Q: The target is 2-amino-4-hydroxy-6-hydroxymethyldihydropteridine pyrophosphokinase from Gammaproteobacteria, with this sequence: MASPRRCYIGLGANLGDPADRVVQAMGWLDALPGTAGVARSSLYRSPPQGPQDQPDFCNAVCALDTALEPMALLDHLQALEQRAGRTRGEHWGPRTLDLDIISYDQRVVHHARLTLPHPWAHRRAFVLVPWLEIAPDACLPGLGAAREHLSAADRATVRPWSAASPSAGCA

The starting design is a 70-residue minibinder: QRRRLSREERLDNLLYEFFKLLRWMEPVVREAAAAAARGTEAGRRAAREVVRELAEMFERFRREAEEILQ

The two are predicted to dock like this:
Amino acid sequence: MASPRRCYIGLGANLGDPADRVVQAMGWLDALPGTAGVARSSLYRSPPQGPQDQPDFCNAVCALDTALEPMALLDHLQALEQRAGRTRGEHWGPRTLDLDIISYDQRVVHHARLTLPHPWAHRRAFVLVPWLEIAPDACLPGLGAAREHLSAADRATVRPWSAASPSAGCA
Amino acid sequence: QRRRLSREERLDNLLYEFFKLLRWMEPVVREAAAAAARGTEAGRRAAREVVRELAEMFERFRREAEEILQ
Repeated sequence: MASPRRCYIGLGANLGDPADRVVQAMGWLDALPGTAGVARSSLYRSPPQGPQDQPDFCNAVCALDTALEPMALLDHLQALEQRAGRTRGEHWGPRTLDLDIISYDQRVVHHARLTLPHPWAHRRAFVLVPWLEIAPDACLPGLGAAREHLSAADRATVRPWSAASPSAGCA
Repeated sequence: QRRRLSREERLDNLLYEFFKLLRWMEPVVREAAAAAARGTEAGRRAAREVVRELAEMFERFRREAEEILQ
């Protein structure tokens, strides 16, 4: 039997009830074949990454130990995203859930469908904040300690999901 | 006859992941453009690295797409 490998999955949603969606997806991830959930971060709120005329994101990170190989894991993640409301043949359709592999053990992969570690997750506080909550010593091959990538400016854009909106009250 | 992924299905899988990657790419490109606009050598170096990263990813996509279409 293959030994399980530690991987970290980034979760994001900003349509419908995104916090409920993210929690539901964490449960789906724990139930993947050959897979056990190890840790879940808190839920966080972050601004949308592109056009600003959409709702804030709910973000989290999970740790899994999985016997699935990276491409099989990717296929399962695609299936879960589609289960959450994305039609397979509709590339521009609404997205109610994003699942991304942040890292898979210390593997380095350069495939057309999958780059490991994720090429840009380490540049975003909405990944780093929940990730470092559950893995303070996280490292990436060729990129060093994840904590060293978190800028104060980007950190300030990420808040606990239950926190009031930045515009909700006076200082 | 055994079910195999059609050429269209394989291309759809490739495009699915490619468009997910493009969504991640948008803030990276915006930050690089801002860095280059500041006119410092560090800013220009950061922008060139982003361009190099994008070119490598597009080339992997191009090669795989051509293999599927042949």

Where does it sit?

A: Its first helix lies across the target's acidic Glu81 and Asp100 and a largely aromatic patch formed by His118, Trp120, Ala121 and Phe126. Its second helix reaches target Ala112, Trp120 and Arg123. All structures and binding effects here are computational estimates, which only experiments could confirm.

Q: What does Tyr16Glu + Val28Ile do in the binder's first helix?

A: Predicted binding is greatly reduced. Binder Tyr16 rests against target Gln78, Glu81 and Arg86 and hydrogen-bonds to Glu81. Glutamate trades this for a salt bridge to target Arg95 and puts a negative charge beside Glu81, a plausible penalty. Binder Ile28 keeps valine's contacts with target Trp120 and Arg123, though it could share the blame.

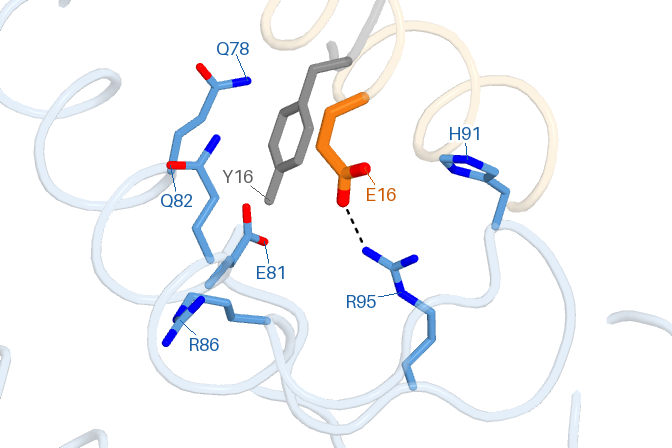
Tyr16Glu near target Gln78, Glu81 and Arg95, with the old side chain gray, the new one orange and target residues blue. The close-ups each come from a single predicted structure, whose polar contacts are dashed; the description keeps to bonds found in a majority of the models.

Q: And Met25Ile + Val28Leu, also on the starting design?

A: This candidate has reduced predicted binding. Both positions still touch target Trp120, but in the binder's second helix Leu54 loses that tryptophan and Met57 loses target Pro119. The new shapes may disturb neighbouring packing.

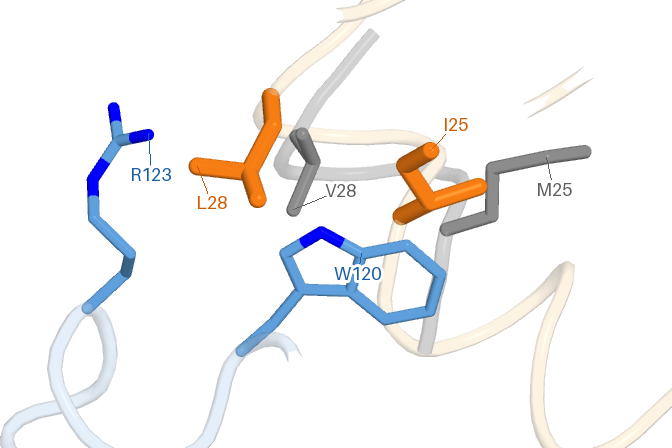
Met25Ile and Val28Leu beside target Trp120 and Arg123.

Q: How does Leu14Trp + Glu26Asp fare?

A: Predicted binding is sharply reduced. Originally, binder Leu14 sits against target Ala112, while binder Glu26 only grazes target Gly50. Tryptophan may be too bulky here, but the candidate cannot be placed reliably, so there are no new contacts to interpret.

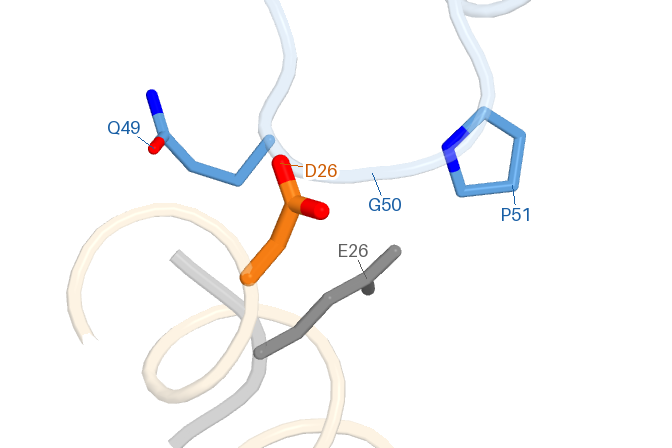
Glu26Asp with target Gln49, Gly50 and Pro51.

Q: What about Asn13Tyr + Glu26Asn + Pro27Leu + Glu31Asp?

A: Together they reduce predicted binding. Binder Tyr13 exchanges a hydrogen bond to target Arg88 for packing against Gln78 and Arg113. Binder Leu27 reaches target Gln49 and Phe126, binder Asp31 keeps the salt bridge to target Arg124, and position 26 stays peripheral. The added packing apparently fails to offset the losses, which include binder Val28's contact with target Arg123.

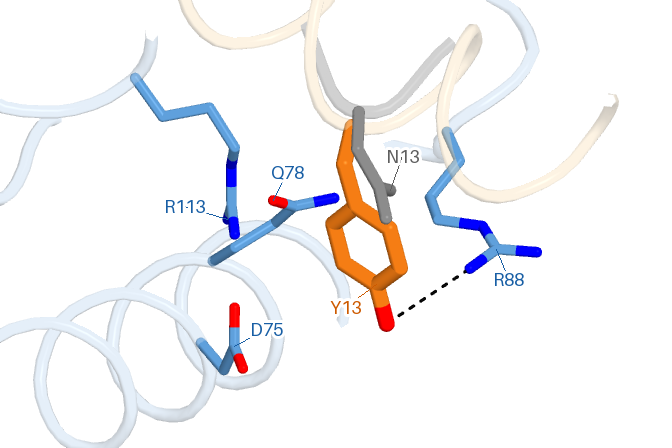
Asn13Tyr among target Gln78, Arg88 and Arg113.

Q: What comes of Asn13Lys + Met25Ile + Val28Leu + Ala47Leu?

A: Predicted binding is improved, and this candidate becomes the incumbent, carrying all four edits forward. Binder Lys13 replaces the hydrogen bond to target Arg88 with a salt bridge to Asp75, despite lying near the target's positive Arg113. Binder Ile25 stays on target Trp120, binder Leu28 adds target Arg124, and position 47, in the second helix, makes no steady contact. Since Met25Ile + Val28Leu alone is unfavorable, the lysine is a plausible source of the gain, but it is not isolated.

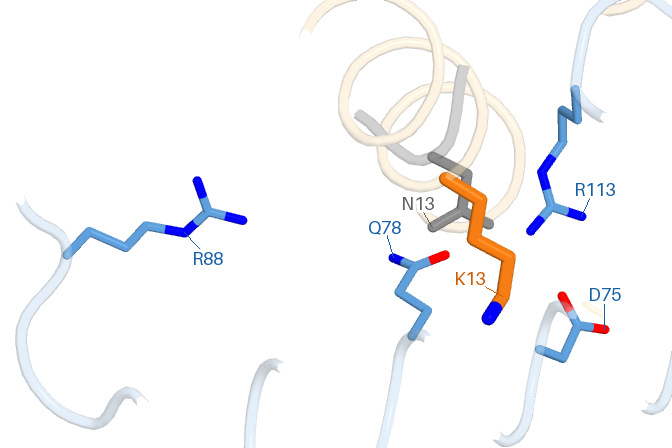
Asn13Lys with target Asp75, Arg88 and Arg113.

Q: What does Lys20Asp + Leu28Arg do to that incumbent?

A: It greatly reduces predicted binding, leaving no dependable pose. Binder Lys20 forms salt bridges with target Glu81 and Asp100 and hydrogen-bonds to the Leu99 backbone. Aspartate would probably be repelled there. Likewise, binder Arg28 would bring positive charge toward target Arg123 and Arg124, where leucine packs.

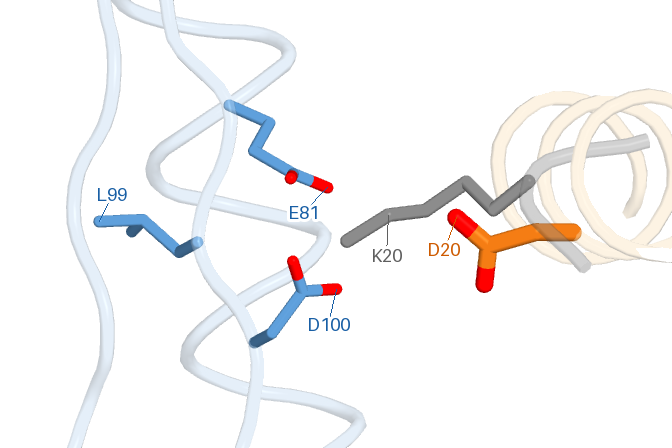
Lys20Asp beside target Glu81, Leu99 and Asp100.

Q: And Asp12Pro + Leu22Pro?

A: Predicted binding is strongly reduced. Neither position has much target contact before or after, but proline lacks the backbone hydrogen that helical bonding needs, so the first helix may distort. Consistent with that, binder Trp24 loses its hydrogen bond to target His118, and binder Glu53 its links to target Trp120 and Arg123.

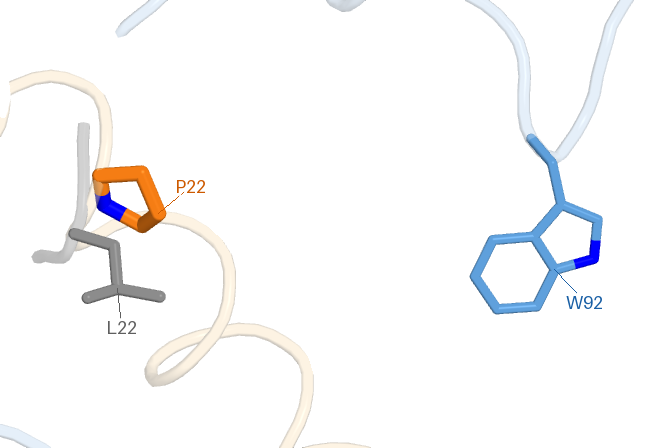
Leu22Pro near target Trp92.

Q: How about Phe19Val + Glu31Lys?

A: The pair reduces predicted binding. Binder position 19 shifts from target His91 to Trp92, while position 31 loses its salt bridge to target Arg124 and finds no steady partner. The charge reversal is a reasonable suspect, though losing the aromatic ring may also matter.

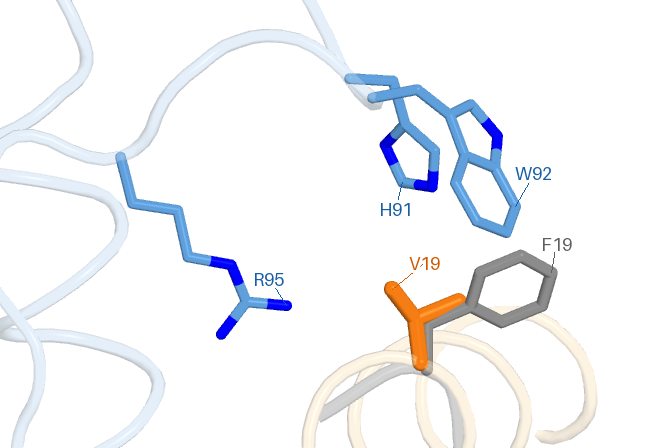
Phe19Val with target His91, Trp92 and Arg95.

Q: What happens with Glu17Gln + Arg45Ala?

A: Predicted binding is improved, and both edits join the incumbent. Binder Gln17 keeps glutamate's packing against target Leu74 and Arg113 and adds a hydrogen bond to the Arg113 backbone. An amide can donate a hydrogen bond where a carboxylate cannot, which may explain the gain. Binder position 45 has no steady target contact either way, but an indirect contribution remains possible.

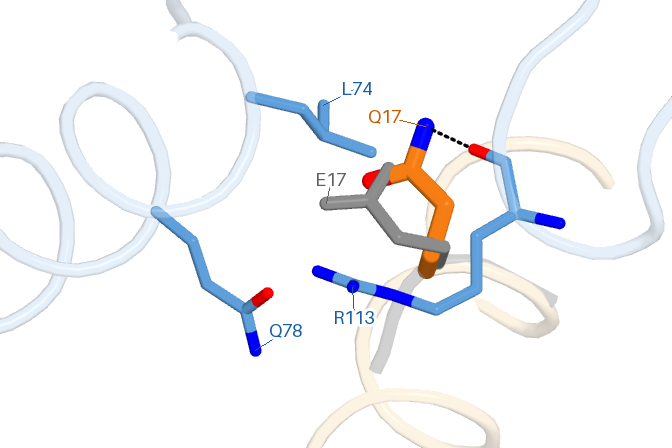
Glu17Gln among target Leu74, Gln78 and Arg113.

Q: Where does Phe19Leu + Lys20Arg + Leu21Glu + Ile25Leu lead?

A: To greatly reduced predicted binding, with no trustworthy placement. In the incumbent, binder Phe19 touches target His91, and binder Leu21 and Ile25 lie against target Trp120. Glutamate would put a charge into that hydrophobic contact, and arginine, although positive, may not fit lysine's acidic site. These effects cannot be separated.

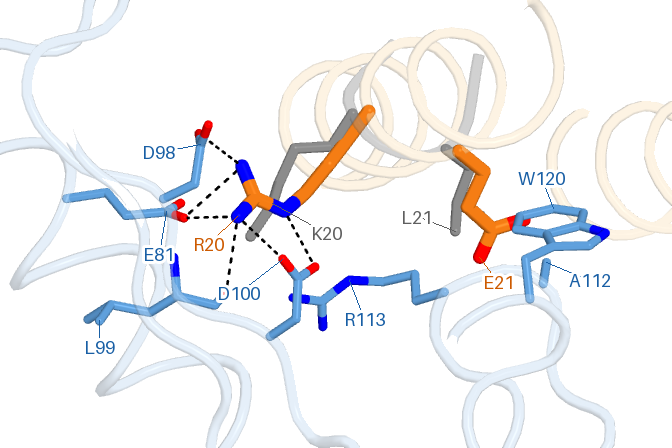
Lys20Arg and Leu21Glu with target Glu81, Asp100 and Trp120.

Q: What about Phe19Tyr + Arg60Asp?

A: Predicted binding is essentially unchanged, so the incumbent stays. Binder Tyr19 gives up the contact with target His91, and binder Asp60, in the second helix, keeps target Ala112 but loses His110. Those lost contacts appear dispensable in this combination.

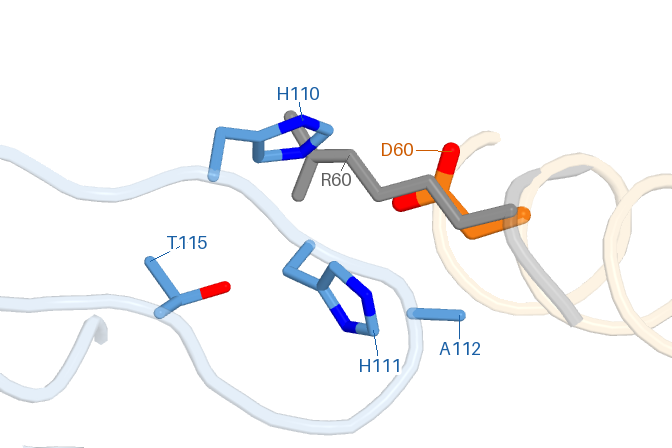
Arg60Asp near target His110, His111 and Ala112.

Q: And Tyr16Arg + Glu53Gln?

A: This leaves predicted binding about the same, and neither edit is kept. Binder Arg16 touches target Gln82 and His91 but lacks tyrosine's hydrogen bond to Glu81. Binder Gln53 swaps a salt bridge with target Arg123 for packing and a hydrogen bond with Trp120. Gains and losses may cancel, or each may be small.

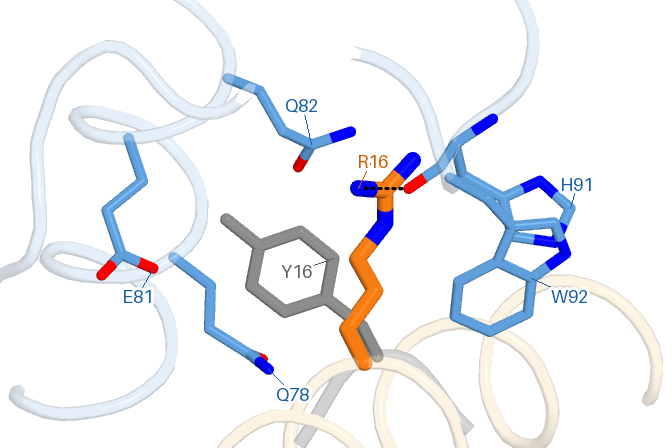
Tyr16Arg among target Glu81, Gln82 and His91.

Q: How does Phe19Ile + Lys20Tyr + Arg23Gln + Glu64Asp turn out?

A: Predicted binding is severely reduced, and the pose is too uncertain to read. Tyrosine cannot reproduce binder Lys20's salt bridges, a likely cost. However, the edits at binder positions 19, 23 and 64 also put contacts with target His91, Trp92 and Ala112, respectively, at risk.

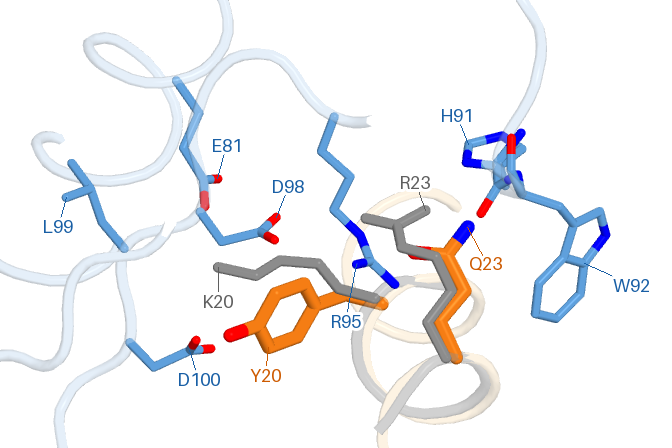
Lys20Tyr and Arg23Gln, laid onto the incumbent's pose, near target Glu81, Trp92, Arg95 and Asp100.

Q: What is the effect of Trp24Phe + Leu28Val?

A: Predicted binding is reduced. Binder Phe24 touches the same target residues as tryptophan, including His118, Trp120 and Phe126, but has no ring NH to hydrogen-bond to Asp100. The shorter binder Val28 only brushes target Trp120 and Arg123, where leucine packs. Either loss could contribute.

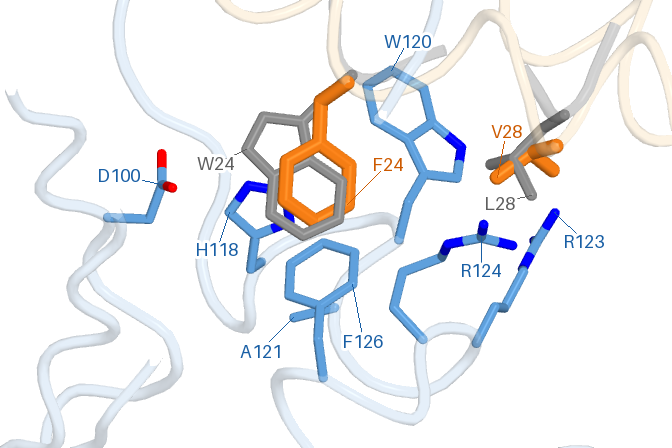
Trp24Phe and Leu28Val with target Asp100, His118, Trp120, Arg123 and Phe126.

Q: And Tyr16Lys + Phe19His + Arg23Trp + Arg60Met?

A: That combination shows reduced predicted binding. Binder Trp23 leaves target Trp92 for Gln49, Phe57 and Phe126, but binder Lys16 and His19 make only glancing contacts, and Met60 loses target His110. Binder Gln17 also loses its hydrogen bond to the target backbone. These losses seem to outweigh the new aromatic packing.

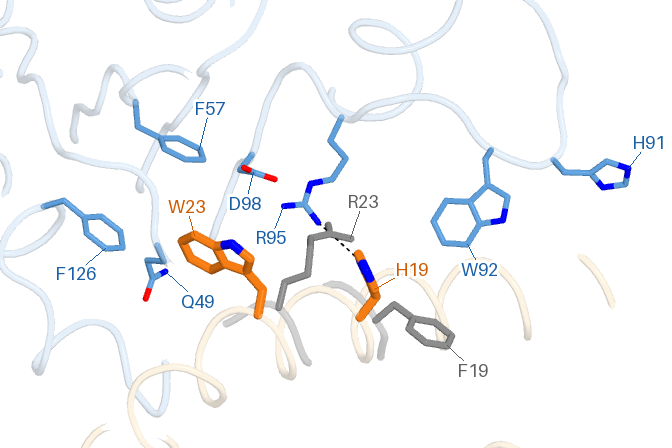
Arg23Trp and Phe19His among target Gln49, Phe57, His91, Arg95 and Phe126.

Q: Which design is best overall?

A: The incumbent carrying Asn13Lys + Glu17Gln + Met25Ile + Val28Leu + Arg45Ala + Ala47Leu. Its predicted binding is improved over the start, and its interface is modelled with confidence.

Its sequence is: QRRRLSREERLDKLLYQFFKLLRWIEPLVREAAAAAARGTEAGRAALREVVRELAEMFERFRREAEEILQ

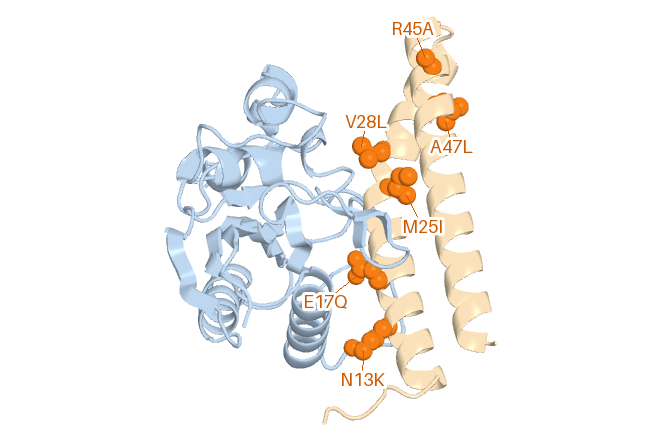
The final complex, with the target pale blue, the binder pale orange and side chains that differ from the start as orange spheres.

Q: So what does this target want from a binder?

A: The predictions favor a first helix that matches both the acidic and the aromatic parts of the site, although individual roles are inferred from combined edits. At its centre, binder Lys20 bridges target Glu81 and Asp100, and binder Trp24 combines broad packing with a hydrogen bond to Asp100. Hydrophobic binder residues at 21, 25, 28 and 57 surround target Trp120.

Around that core, they favor lysine at binder position 13 for target Asp75, glutamine at 17 for the target Arg113 backbone, and an acid at 31 for target Arg124. Binder positions 16, 19, 53 and 60 tolerate some substitutions. The predictions disfavor candidates that replace Lys20, put acids at binder positions 16 or 21, shrink 24 and 28 together, add bulk at 14, place positive charge at 28 or 31, or introduce prolines at 12 and 22.